# Fitting a minibinder to a bacterial nucleotidyltransferase

Our target was a nucleotidyltransferase family protein from Parerythrobacter jejuensis, possibly just one domain of it.

Target sequence: MMSPDLIASLVMVTRVMGEMQDEWWIIGSAAVALHGADPGPVADIDILLSERDASQLFPQLGIPIAPGGAHHQFASTVFGIWNDPPISVEFMAGLRVMRDSRMQDLQLHTRTPVTAGTVLVYVPTRPELEGMLRLFDRPKDAARLGALRLLD

The site combined a helix, several strands and nearby loops, and a 78-residue minibinder lay across it with two helices.

Starting binder: MTLEEKIKKIFENGMEDLYDLGVSNFLFLIRVSLVENGGKLTKESFEEVIKQFKKNMKIYDDFFLENIKPAVIKEIEQ

The predicted pose of the binder on its target:
Amino acid sequence: MMSPDLIASLVMVTRVMGEMQDEWWIIGSAAVALHGADPGPVADIDILLSERDASQLFPQLGIPIAPGGAHHQFASTVFGIWNDPPISVEFMAGLRVMRDSRMQDLQLHTRTPVTAGTVLVYVPTRPELEGMLRLFDRPKDAARLGALRLLD
Amino acid sequence: MTLEEKIKKIFENGMEDLYDLGVSNFLFLIRVSLVENGGKLTKESFEEVIKQFKKNMKIYDDFFLENIKPAVIKEIEQ
């Protein structure tokens, strides 16, 4: 069962994302929880969106623009934190991952709608989410992959 | 290939990745400046873009080095 804070935060997310032109995804631990697995505490909600939508959203929400990437496995064109919801939301656009010794664009090709309380949000399909977790290759990503595997 | 040649290729790939990130970040900053200023880019708003871009590139330089180090170490230990 998702926490009240997570549900409340997702309601706020759907309000600001409703005007976006491109597909967007919840990723990370919140996406694991939305698939019905237990990722442990969900400290933030990670959202992948297009660069053009981010360029409208960041000014709208007053989010400072930061480059993403302080890890050898991934980087992004931009990263921003929205602290208004009970659980902080982290927006990323232009995500790249290290693959075959090069930073390559990470494109999500699948999307599963999930009902959270009264709203509809989107996550990658489970196979695609598992692939992302393997590419990110942090200890917490391995734990999240293990949590998804328990759904079998 | 010699070790020196392998290290050179690693650095060249990293520099290319850094350049691509930098161009994308710069264009994003331009786009946001246009959104914030009613579709206009002035000398003043462009100077702010340059100022922000300089800060962002410093972070990307650190990222470049963190990518290169493990790749070079892997070649050294091979």

On the target, the helix around Ser55 and the loop bearing Ile65 and Pro67 offered packing surfaces, while Arg96 and Arg102 supplied positive charge. Nothing here was measured: every structure and every effect was predicted. At each step, a script made one mutation in the best design so far.

## The binder's first helix

We began with tyrosine in place of the binder's Phe28, which was predicted to leave binding about unchanged. Phenylalanine had nestled among the target's Glu51, Ala54, Ser55, Ile65 and Val78. Tyrosine slipped away from Glu51 and Ile65, and its hydroxyl found no partner, so phenylalanine stayed.

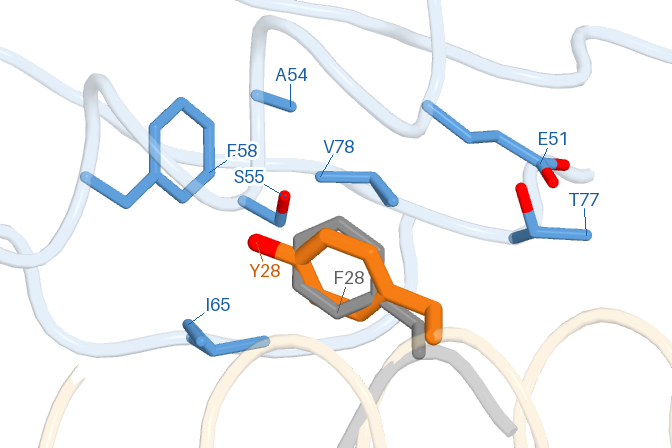
Tyrosine in place of binder Phe28, with the old side chain gray, the new one orange, and target residues including Ala54, Ser55 and Val78 blue. In every panel, a dashed line is a polar contact in that particular model; some don't hold up in repeat predictions, and the text doesn't count them.

In the model, glutamate in place of the binder's Asp17 seemed to strongly disfavor complex formation. Aspartate had packed against the target's Arg102 and Met103, formed a salt bridge with the arginine and hydrogen-bonded to the methionine's backbone. Glutamate kept the salt bridge but lost the hydrogen bond and the packing on Arg102. One extra carbon apparently spoiled the geometry.

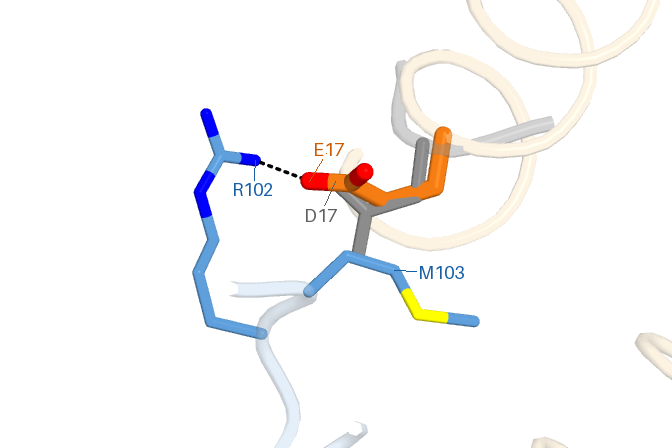
Glutamate in place of binder Asp17, beside target Arg102 and Met103.

With tyrosine in place of that same Asp17, the binder was predicted to bind far more weakly. The model could not place it reliably, leaving no new contacts to inspect. A bulky, neutral ring presumably could not stand in for the small carboxylate.

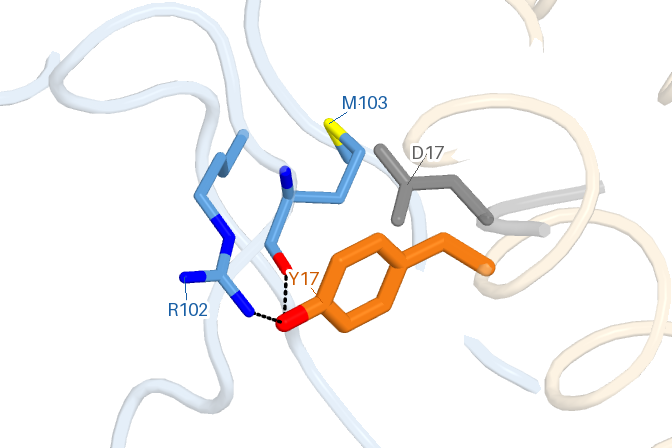
Tyrosine in place of binder Asp17, with target Arg102 and Met103.

Next came tyrosine in place of the binder's Ser24, expected to finish far behind the best design so far. Serine had rested on the target's Thr77 and hydrogen-bonded to its Arg96. Again no trustworthy arrangement emerged, perhaps because the ring had too little room. We still had our starting design.

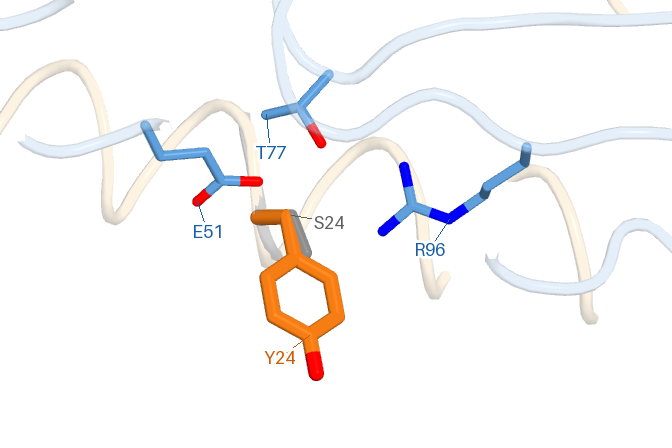
Tyrosine in place of binder Ser24, near target Glu51, Thr77 and Arg96.

## The edges of the site

With arginine in place of the binder's Pro70, predicted affinity increased. Proline, in the second helix, had made no lasting contact, whereas arginine reached the target's His72. The binder's Phe63 also met His72, and its Phe64 met the target's Met103. Longer reach may have helped, as may removing a proline from a helix. This became the best design so far.

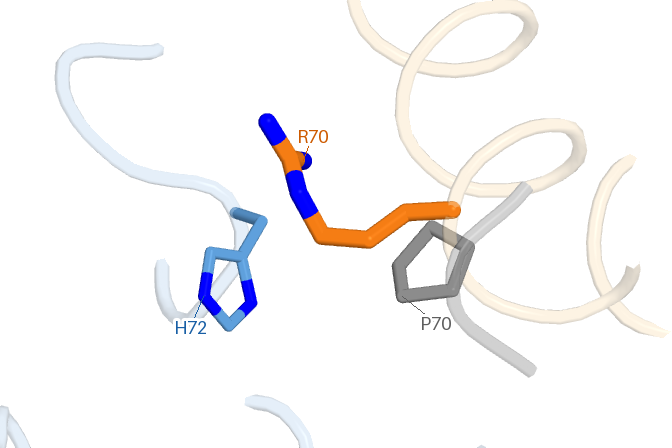
Arginine in place of binder Pro70, beside target His72.

Against that design, glutamine in place of the binder's Glu36 was predicted to make little difference. Both side chains leaned on the target's Pro59, suggesting that this first-helix contact needed no charge. Glutamate stayed.

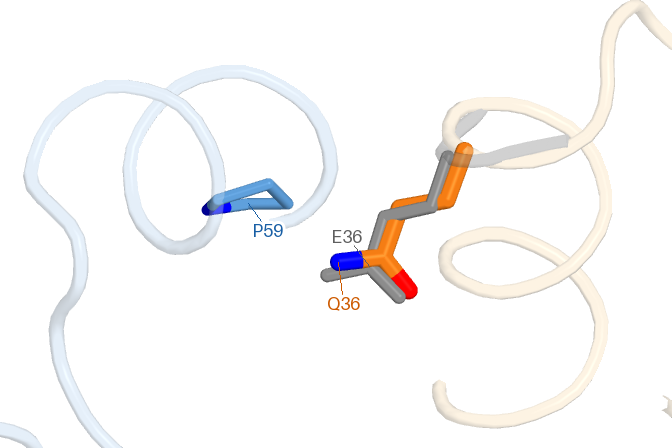
Glutamine in place of binder Glu36, next to target Pro59.

Valine in place of the binder's Ile59 seemed to leave modelled complex formation unaffected. Though a carbon shorter, it still covered the target's Pro67, so either branched hydrophobic residue apparently served. Isoleucine remained.

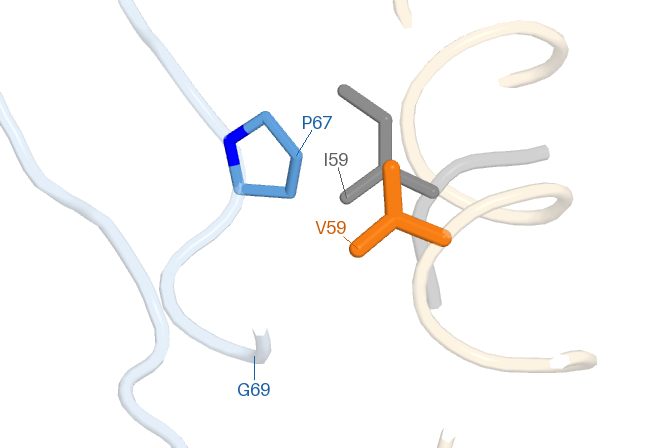
Valine in place of binder Ile59, near target Pro67 and Gly69.

## Around the target's Arg102 and Met103

With threonine in place of the binder's Asp17, the design was predicted to bind more weakly. Threonine still touched the target's Met103, but lost both the backbone hydrogen bond and the salt bridge to Arg102. A new hydrogen bond from the binder's Asn13 to the backbone of the target's Ser101 apparently did not compensate.

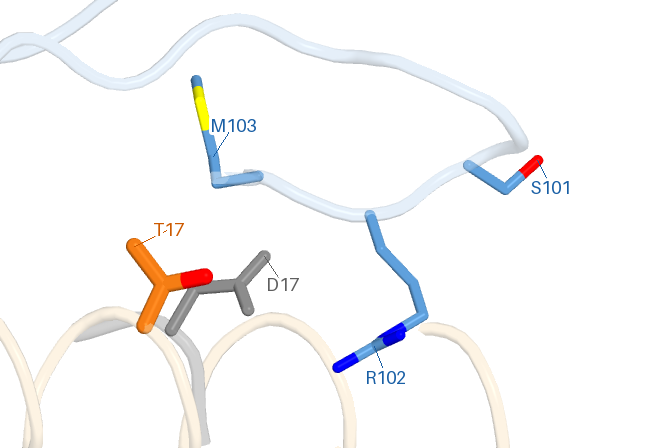
Threonine in place of binder Asp17, with target Ser101, Arg102 and Met103.

Histidine in place of the binder's Phe64 was expected to come out behind the best design so far. Phenylalanine had lain against the target's Met103, which histidine only grazed. A more polar ring may have suited these surroundings poorly.

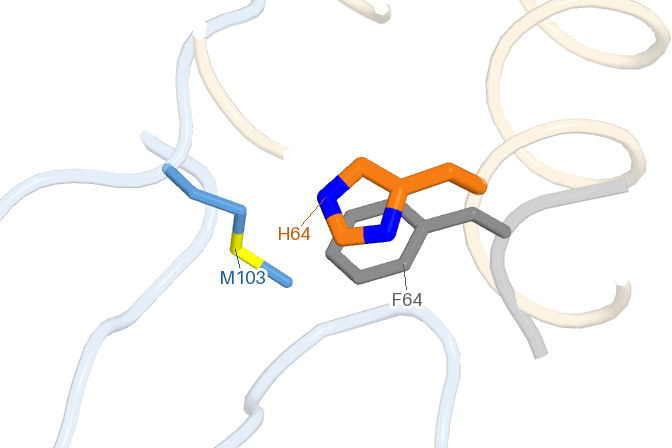
Histidine in place of binder Phe64, beside target Met103.

With glutamate in place of the binder's Asp20, predicted affinity was maintained. The salt bridge moved from the target's Arg96 to its Arg102, seemingly an even trade, and we kept aspartate.

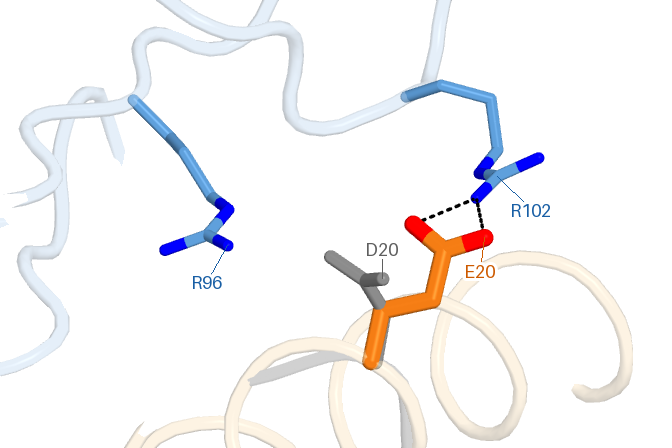
Glutamate in place of binder Asp20, with target Arg96 and Arg102.

Valine in place of the binder's Phe64 was predicted to leave us an equally good binder. Valine gave up the contact with the target's Met103 and found no stable replacement, although the binder's Leu21 and Phe28 gained packing elsewhere. Lost contact alone therefore could not explain the histidine result, and polarity remained a possible reason. Phenylalanine stayed.

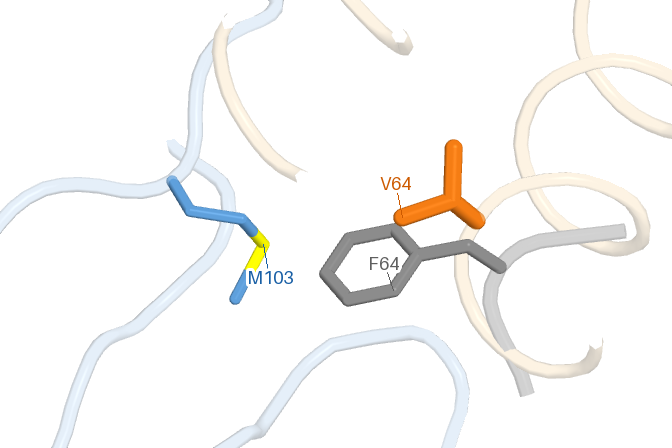
Valine in place of binder Phe64, near target Met103.

## The target's helix and Pro67 loop

Tyrosine in place of the binder's Arg31 seemed, in the model, to strongly disfavor the complex. Arginine had lain against Ser55 on the target's helix. The variant's position was too uncertain to explain the result, though a rigid ring might fit poorly where a flexible chain had been.

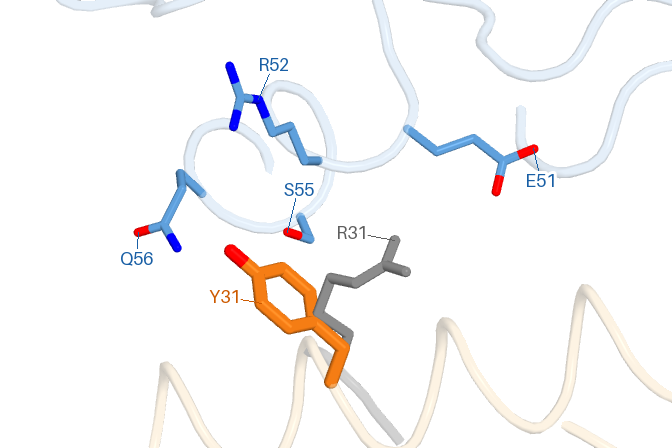
Tyrosine in place of binder Arg31, laid onto the earlier design's pose beside target Glu51, Arg52, Ser55 and Gln56.

With leucine in place of the binder's Tyr60, the design was predicted to bind far more strongly. Tyrosine had packed on the target's Pro67 and hydrogen-bonded to the backbone of its Ser76 and Thr77. Leucine kept only the packing.

Why might giving up hydrogen bonds help? The binder's Asn56 now bonded to the backbone of the target's Ile65, and its Leu21 and Phe28 reached the target's Ala75 and Thr77, respectively, while a few other contacts disappeared. Perhaps the smaller side chain let the helices settle better. We carried leucine forward alongside Arg70.

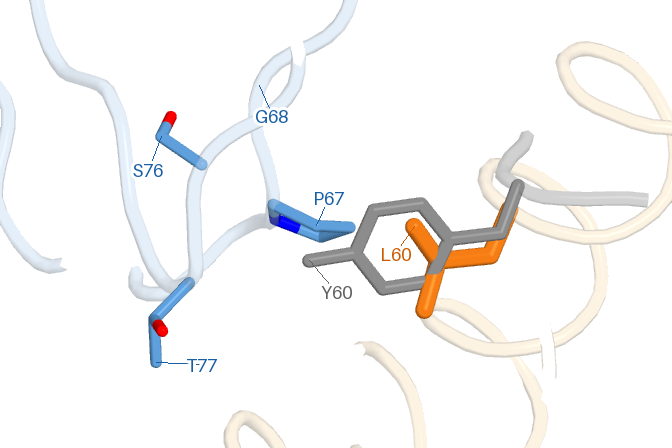
Leucine in place of binder Tyr60, near target Pro67, Ser76 and Thr77.

## The binder's acidic positions

On this new background, glutamate in place of the binder's Asp20 was expected to come out level with the best design so far. Aspartate had paired with the target's Arg96 while sitting near the like charge of its Asp105. Glutamate again switched to Arg102, with no apparent benefit, and was not kept.

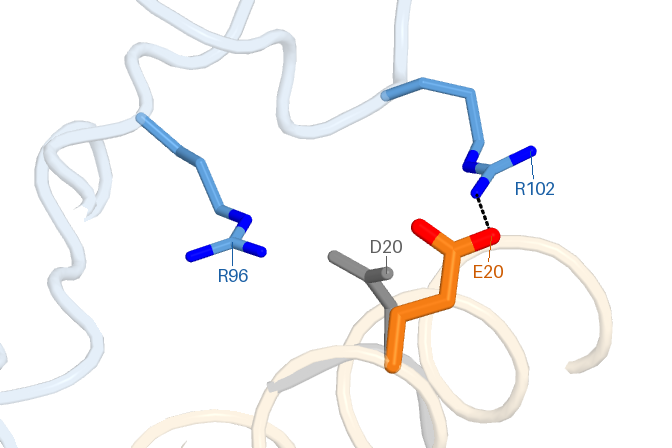
Glutamate in place of binder Asp20 in the Leu60 design, with target Arg96 and Arg102.

With aspartate in place of the binder's Glu16, predicted affinity held steady. Glutamate had formed a salt bridge with the target's Arg102, which the shorter aspartate scarcely reached. That bridge appeared dispensable, perhaps because the binder's Asp17 already engaged the arginine. Glutamate remained.

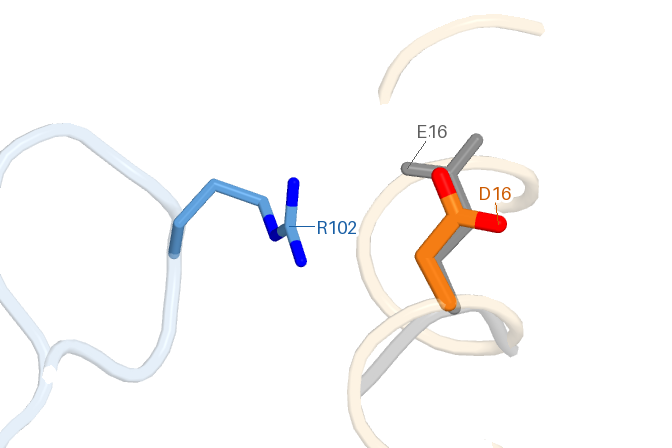
Aspartate in place of binder Glu16, near target Arg102.

Leucine in place of the binder's Glu36 was predicted to leave binding much as it was. Glutamate by now only brushed the target's Pro59, and leucine packed against it. This peripheral contact seemed to count for little, and the mutation was set aside.

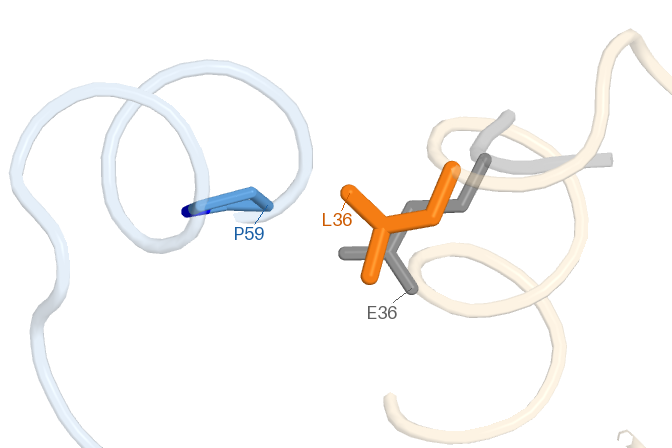
Leucine in place of binder Glu36, beside target Pro59.

Tryptophan in place of the binder's Asp17 seemed to disfavor the modelled complex. It packed on the target's Met103, but made neither the backbone hydrogen bond nor the salt bridge to Arg102. The binder's Phe63 also left the target's His72 and Met103. Added bulk apparently could not replace aspartate's polar contacts.

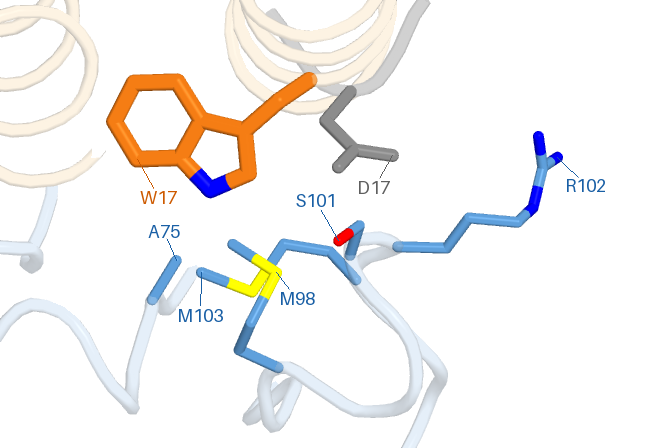
Tryptophan in place of binder Asp17, among target residues including Met98, Arg102 and Met103.

## What this target wants

The best design overall carried two mutations, arginine in place of Pro70 and leucine in place of Tyr60. It was predicted to bind far better than the start, with a confidently modelled interface.

Final binder: MTLEEKIKKIFENGMEDLYDLGVSNFLFLIRVSLVENGGKLTKESFEEVIKQFKKNMKILDDFFLENIKRAVIKEIEQ

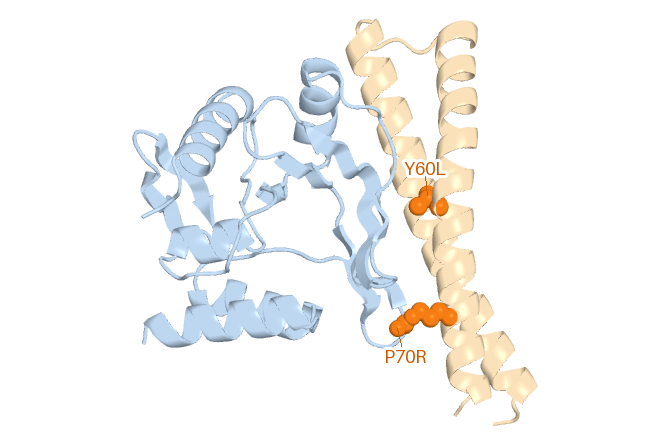
The final complex, with the target pale blue, the binder pale orange and the mutated side chains as orange spheres.

The predictions favored aspartate at binder position 17, pairing with the target's Arg102 and the backbone of Met103. All four replacements fared worse, even one that kept the charge. They also favored leucine over tyrosine at binder position 60, against the target's Pro67, and arginine over proline at 70, beside the target's His72.

The binder's Phe28 packed broadly around the target's Ile65 and Val78, with tyrosine offering no advantage. Its Leu21, Asn25, Asn56 and Phe63 also contributed contacts but were never varied. Binder positions 16, 20, 36 and 59 tolerated the mutations tried.

Finally, the predictions favored keeping the binder's small Ser24 and flexible Arg31, and a nonpolar residue at its position 64. The choices to avoid were tyrosine at 24 or 31, histidine at 64, and trading away Asp17.